# Reading the interface of a minibinder for an ArsR/SmtB transcription factor

The target is an ArsR/SmtB family transcription factor from Bacillaceae: MYMQIERFNDGAEVLKVLAHPTRIALVNFMIEKGPVNVTTLYEAFGMPQSTISQHLSRLKSVKIVSGTRRGLEIYYEVKDKRVENILNAVVSA

The starting design is a helical minibinder of 92 residues: MEIEELEEIAEEIIRRKEEAPNDRKEGIKLAQFFGDFVLEFASENFTEEQQKEIQKLVDEMMEIVKANSGNAILEVKKLLEKVREILAENNQ

The two are predicted to dock like this:
Amino acid sequence: MYMQIERFNDGAEVLKVLAHPTRIALVNFMIEKGPVNVTTLYEAFGMPQSTISQHLSRLKSVKIVSGTRRGLEIYYEVKDKRVENILNAVVSA
Amino acid sequence: MEIEELEEIAEEIIRRKEEAPNDRKEGIKLAQFFGDFVLEFASENFTEEQQKEIQKLVDEMMEIVKANSGNAILEVKKLLEKVREILAENNQ
């Protein structure tokens, strides 16, 4: 039986996207708070709207988070449940 | 998200701004909301290069509106028109 390296492609992409301190912090915040509007994110992090949006786009591209329209607001939440376990392993020290 | 939804959002933002024309905080908040939706639309529909262009335009809109929230309606319309231009280029 040969090792099928391609079975690791999805996990590798998730890890690549998480390899950024702002993206780890954003995901951790959303895990703790549940769904939050995007305004809360850039106010809590003290970062420009476009900067937070760029990080959220990266997280969304690998399906770690999703955004949902609620009126004139966009709410984001973590969708990939595996990510909480990853963060517990790398953040808790 | 479809362009028609973004157009409906712009119309609602303009309507709310017209209902509170002297409320600086509301004008800034409304433009910020529109920026959020445009960035989301771009992330779903545009190339990375086009997304960077939109990010810059949203930042520029917010600088203008924060300086004078009376510009919110004009800037929302200008940003929406730029989105339409990029979509038209993509469909050629």

The site on the target has a helical, mostly polar side, including Val38, Tyr42, Gln49, Ser50, Ser53, Ser57 and Lys60. Beside it, strands carry Arg69, Glu73, Ile74 and Tyr76, and a loop presents Leu72. The binder meets this surface with its first three helices.

Nothing here is measured in a lab: every structure and every outcome is computed. Each candidate mutates the best binder so far, called the parent, and is compared with it.

## 1. I9V+Q32D+F37Q+S43G

This candidate is predicted to fall far short of its parent. In the starting binder, Ile9 rests on the target's Arg69, Gln32 hydrogen-bonds to Tyr42 and Gln49, and Ser43 bonds to Lys60. Phe37 lies against the target's Arg69, Leu72, Glu73 and Ile74. The variant has no reliable pose, so blame cannot be assigned, though replacing so well-connected a ring with a polar amide is a plausible cost.

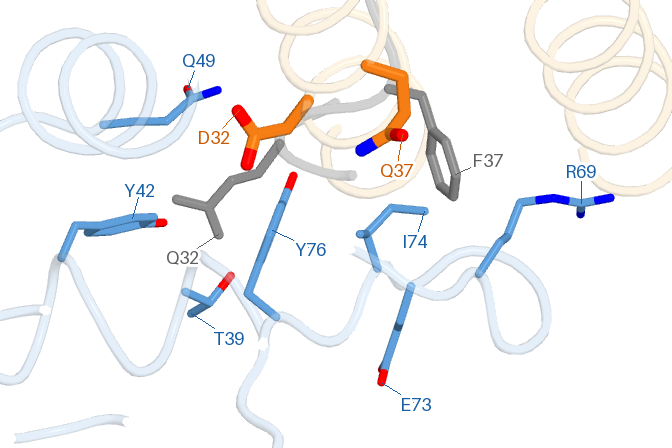
F37Q and Q32D near the target's Tyr42, Gln49, Arg69 and Ile74, with old side chains gray, new ones orange and target residues blue. The close-ups each come from a single predicted structure, whose polar contacts are dashed; only those that persist from model to model count as bonds in the text.

## 2. D36N

Put D36N into the binder and predicted affinity falls. Asp36, on helix 2, touches the target's Val38 and hydrogen-bonds to Tyr42 and Gln49. Asparagine keeps the Val38 and Gln49 contacts but loses Tyr42, and the binder's Glu5 and Phe37 also give up some packing. The shapes are nearly identical, so the carboxylate, a stronger hydrogen-bond acceptor, may be what suits this spot.

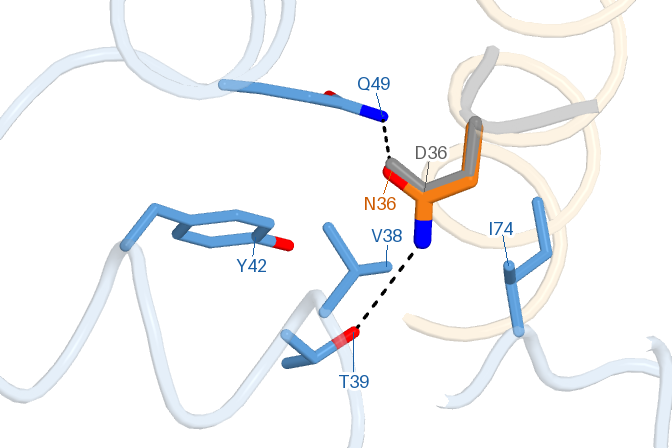
D36N beside the target's Val38, Tyr42 and Gln49.

## 3. I13V+F33Q

My read on I13V+F33Q is a likely gain in predicted affinity, and it becomes the parent. Both positions still pack on the target's Leu72, while position 33 no longer touches Glu73. Perhaps that loop prefers less bulk around it, but the contacts don't explain the gain or say which mutation supplies it.

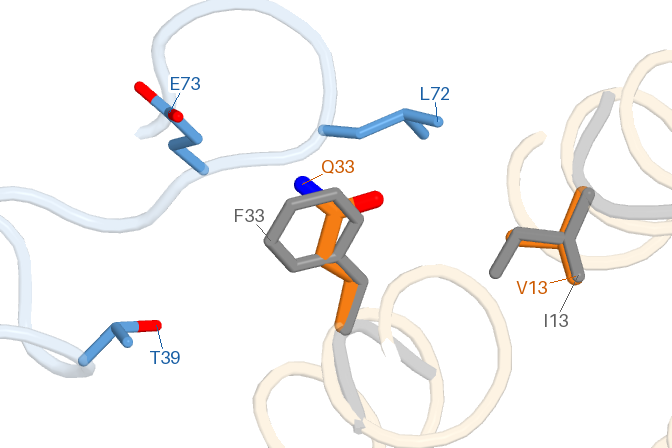
F33Q and I13V around the target's Leu72 and Glu73.

## 4. Q55S

With Q55S, computed affinity about matches the parent's, and the parent stays. Gln55, on helix 3, leans on the target's Ser50, which the shorter serine only grazes. That packing appears to contribute little.

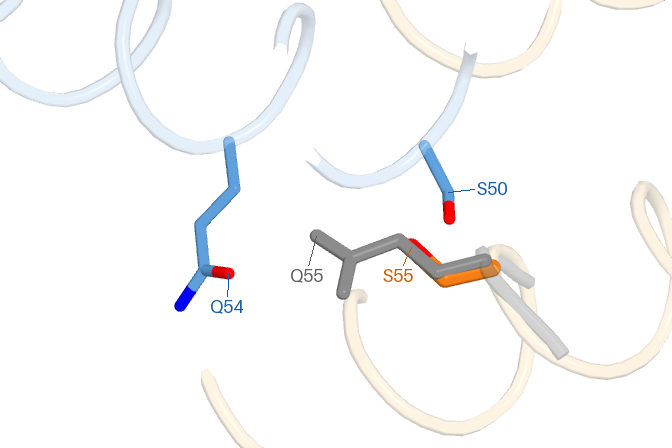
Q55S opposite the target's Ser50 and Gln54.

## 5. F37L

For F37L, predicted affinity is lower. Leucine still reaches the target's Arg69, Leu72 and Ile74, but not Glu73, and the binder's Glu12 comes off Leu72. A new hydrogen bond from binder Gln51 to target Ser57 doesn't compensate. Being hydrophobic seems insufficient here: the broad, flat ring probably covers this patch better.

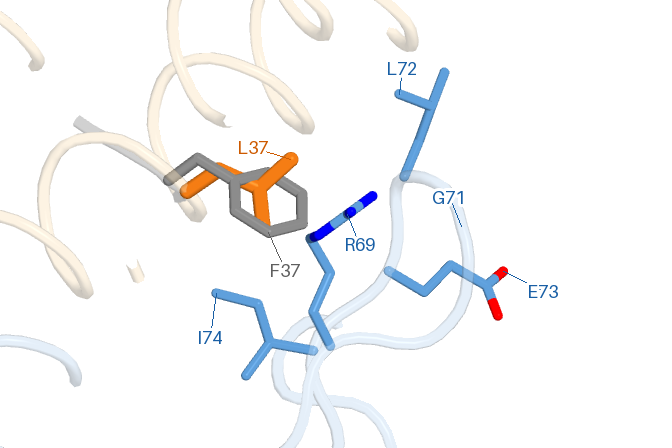
F37L against the target's Arg69, Leu72, Glu73 and Ile74.

## 6. Q33M+L39F+E40R+S43E

If these mutations are made, binding is expected to be poorer. Several contacts appear: Met33 reaches the target's Glu73, Phe39 adds Ser50, and Glu43 bonds to Ser57 and forms a salt bridge with Lys60.

However, binder Glu40 had paired with Lys60, packed on Ile74 and bonded to Tyr76. Arg40 instead bonds to the backbone of target Gly67 and puts a positive charge beside Lys60. Repulsion is a reasonable suspect, though binder Glu5, Asp36 and Phe37 also lose packing.

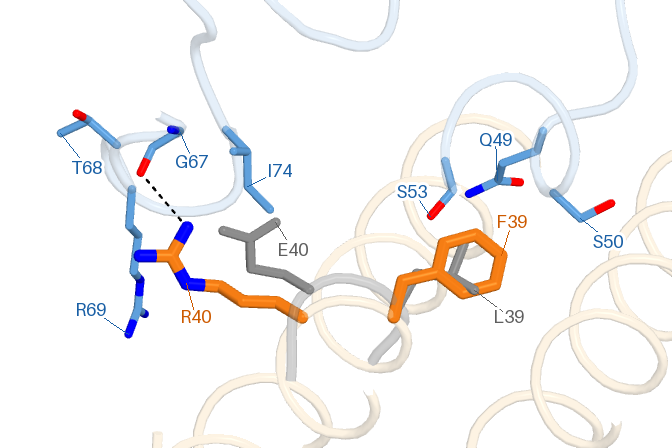
E40R and L39F near the target's Gln49, Ser50, Ser53, Gly67 and Ile74.

## 7. R16K+S43R+D59N+M62R

This set underperforms the parent by a wide margin in the prediction. It alters Arg16, which packs on the target's Leu72; Ser43 and Asp59, which bond to Lys60 and Ser50; and Met62, which brushes Gln49. No dependable pose emerges. The set adds positive charge, and Arg43 could repel Lys60, but that remains a guess.

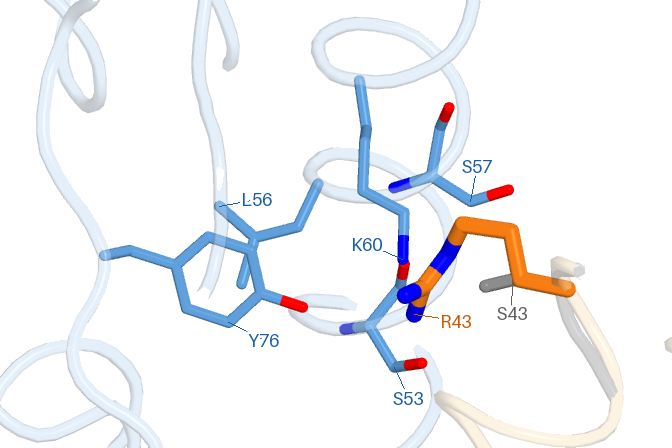
S43R, laid onto the earlier design's pose, near the target's Ser53, Ser57 and Lys60.

## 8. Q33L+T47S

Adding Q33L+T47S lowers modelled affinity. Leu33 packs on the target's Leu72 as glutamine did, but the binder's Val13 loses its hold on that residue. Position 47, in a binder loop, has no lasting target contact either way. The branched leucine may disturb the fit around Leu72, although an indirect effect of T47S can't be excluded.

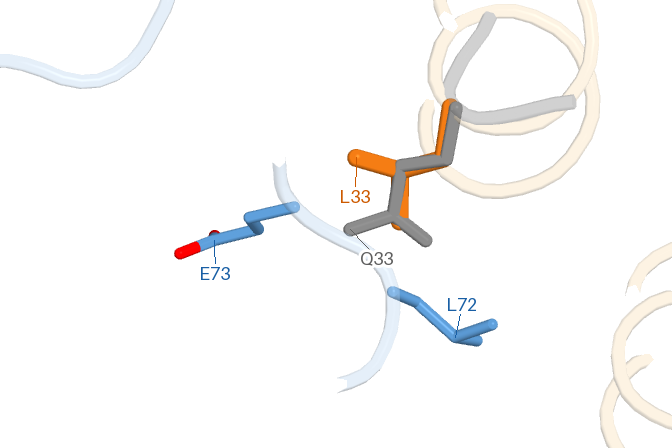
Q33L next to the target's Leu72 and Glu73.

## 9. M62Y

M62Y looks like a large loss in predicted affinity. Met62, on helix 3, only skims the target's Gln49, whereas tyrosine packs against it and hydrogen-bonds to it. Meanwhile, binder Leu39 loses Gln49 and Asp36 loses its bond to Tyr42, although Glu40 gains packing on Lys60. The ring seems to win its contacts by unsettling helix 2, which shows why a new hydrogen bond must be judged alongside its neighbours.

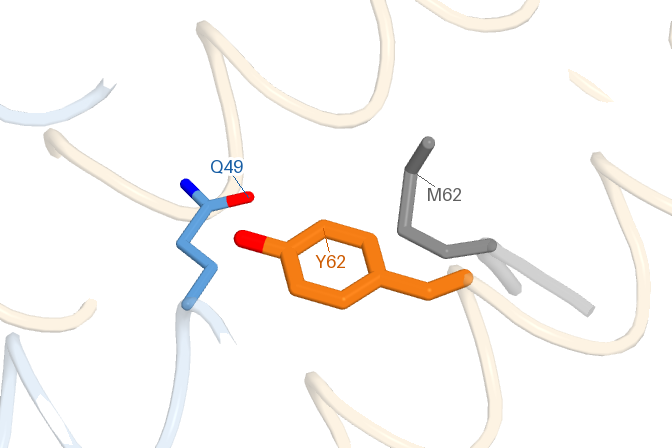
M62Y beside the target's Gln49.

## 10. I9V+E40A+K82R+N91Q

Predicted affinity increases with this variant, and all four mutations carry forward. Val9 now only brushes the target's Arg69 and Leu72. Ala40 gives up glutamate's salt bridge to Lys60, bond to Tyr76 and packing on Ile74, leaving only glancing contact. Positions 82 and 91, on helix 4, make no steady contact with the target.

The contacts offer no direct explanation. Glutamate may have been costly to bury, and alanine favors helices, but no mutation here is tested alone.

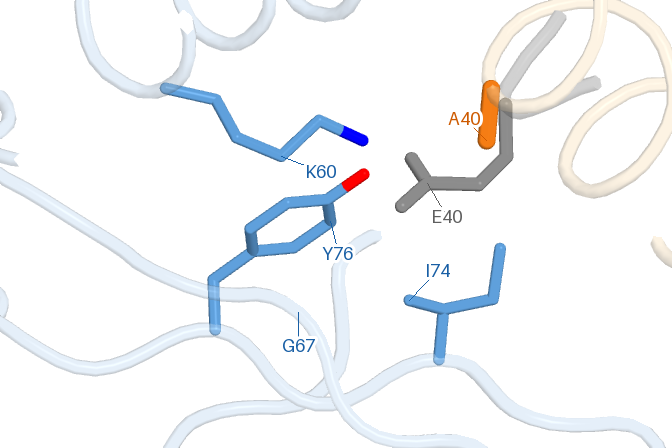
E40A facing the target's Lys60, Ile74 and Tyr76.

## 11. E5W+E8Q

Here the computed affinity comes out lower. In the current parent, Glu5 and Glu8 on helix 1 both form salt bridges with the target's Arg69, and Glu5 packs against it too. Tryptophan and glutamine hardly reach it. Removing the negative charge around this arginine is the likely cost.

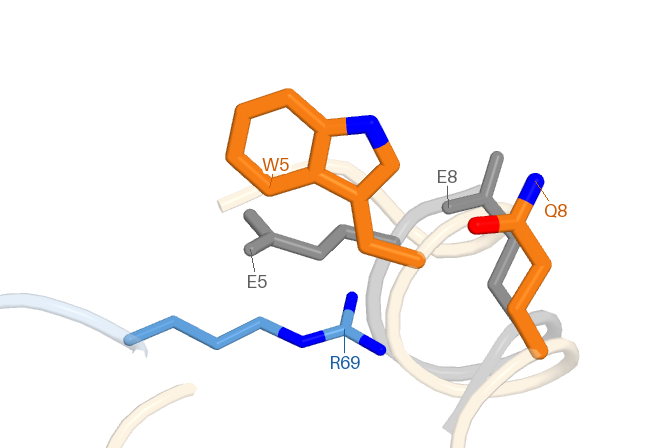
E5W and E8Q near the target's Arg69.

## 12. E8W+L39M

With E8W+L39M, binding is expected to be much poorer. Trp8 trades the salt bridge to the target's Arg69 for faint contact with Arg69, Gly71 and Leu72. Met39 keeps Ser53 but loses the packing that leucine had on Gln49. Binder Gln51 gains a bond to target Ser57, yet separate parts of the interface have loosened, and either could account for the drop.

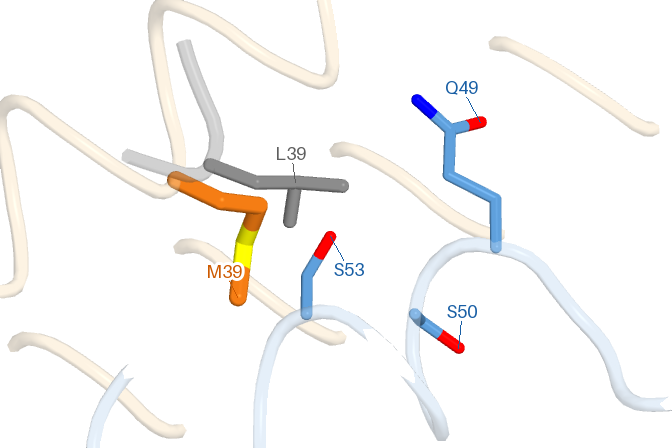
L39M by the target's Gln49, Ser50 and Ser53.

## 13. S43G

S43G is predicted to outperform the parent and takes its place. By this stage, binder Ser43 packs on the target's Ser57 and no longer bonds to Lys60. Glycine leaves just a trace of that contact. It usually destabilizes helices, but here removing the side chain may let helix 2 settle more comfortably.

Both S43G and the retained I9V were in candidate 1, which points suspicion there toward Q32D or F37Q, though the background differs.

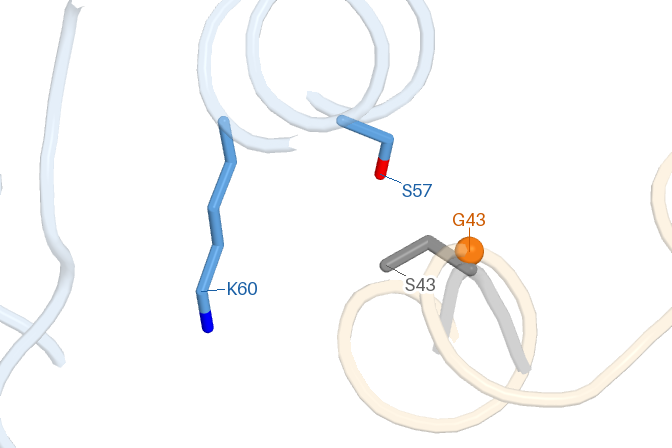
S43G beside the target's Ser57 and Lys60.

## 14. E8R+D36E+F37M+E44R

Make these mutations and predicted affinity falls sharply. Binder Glu8 and Glu44 had formed salt bridges with the target's Arg69 and Lys60, and both become positively charged. Asp36 lengthens beside Val38 and Gln49, and Phe37 loses its ring. The charge reversals look unfavorable, but without a trustworthy pose their effect can't be traced.

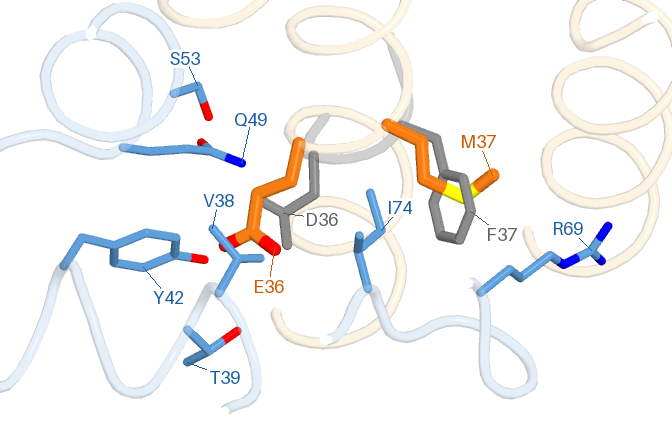
D36E and F37M, laid onto the earlier design's pose, near the target's Val38, Gln49, Arg69 and Ile74.

## 15. Q33H+G35H+F37N+A40V

The prediction for this candidate is a steep loss of affinity. His33 adds contact with the target's Glu73, His35 bonds to Gln49, Val40 packs on Ile74, and binder Val9 moves against Arg69 and Leu72.

Against that, Asn37 keeps only Ile74 from the ring's packing, adding a bond to the backbone of Leu72. Binder Gln32 loses its bonds to Tyr42 and Gln49, and Glu5 its packing on Arg69. The new contacts appear to be poor substitutes for the old ones.

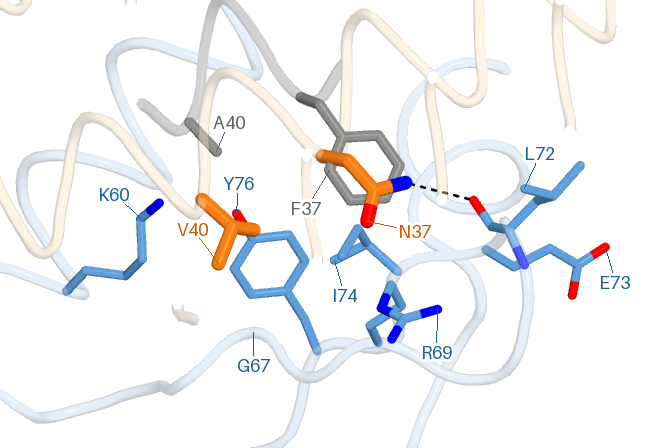
F37N and A40V near the target's Arg69, Leu72, Ile74 and Tyr76.

## 16. V13A+L39W

Modelled affinity is greatly decreased for V13A+L39W. Ala13 scarcely reaches the target's Leu72. Leu39 had covered Gln49, Ser50 and Ser53, while tryptophan leaves Gln49 and extends to Gln54. Binder Gln32 loses its packing on Tyr42, though Val9 gains some on Arg69 and Leu72. One side chain may be too small and the other too large.

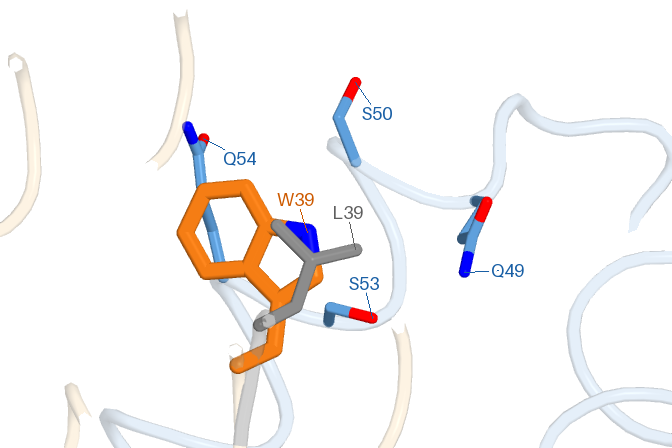
L39W alongside the target's Gln49, Ser50, Ser53 and Gln54.

## What this target wants from a binder

The best design is candidate 13, which carries I9V+I13V+F33Q+E40A+S43G+K82R+N91Q. It has a confidently modelled interface and is predicted to bind far better than the start.

Its sequence is: MEIEELEEVAEEVIRRKEEAPNDRKEGIKLAQQFGDFVLAFAGENFTEEQQKEIQKLVDEMMEIVKANSGNAILEVKKLLERVREILAENQQ

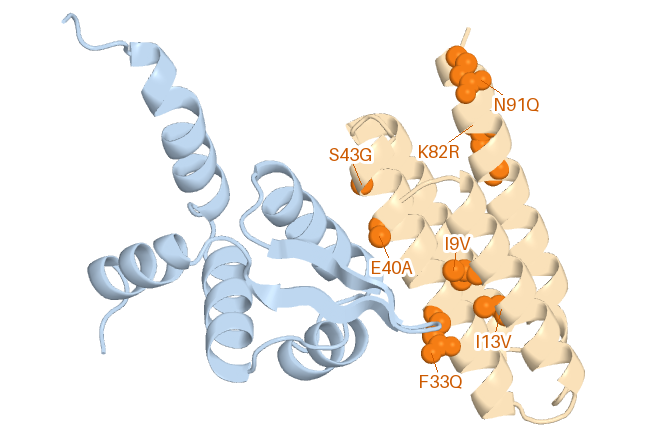
The final complex, with the target pale blue, the binder pale orange and side chains that differ from the start as orange spheres.

The predictions favor an aromatic Phe37 over the target's strands and loop, with the binder's Glu12, Val13, Arg16 and Gln33 gathered around Leu72. They also favor acids facing the target's positive charges: Glu5 and Glu8 for Arg69, and Glu44 for Lys60.

On the helical side, the preferred binder keeps Gln32 bonded to Tyr42 and Gln49, Asp36 against Val38 and Gln49, and a medium-sized Leu39 over Gln49, Ser50 and Ser53. Asp59 bonds to Ser50, while position 55 tolerates a shorter side chain. Small residues appear to suit positions 40 and 43.

The predictions discourage removing the ring at 37, neutralizing Asp36 and putting a bulky aromatic at 62. Positive charge near the target's Arg69 or Lys60 also looks risky. Only positions 36, 37, 43, 55 and 62 were changed alone, so advice on the others is less certain.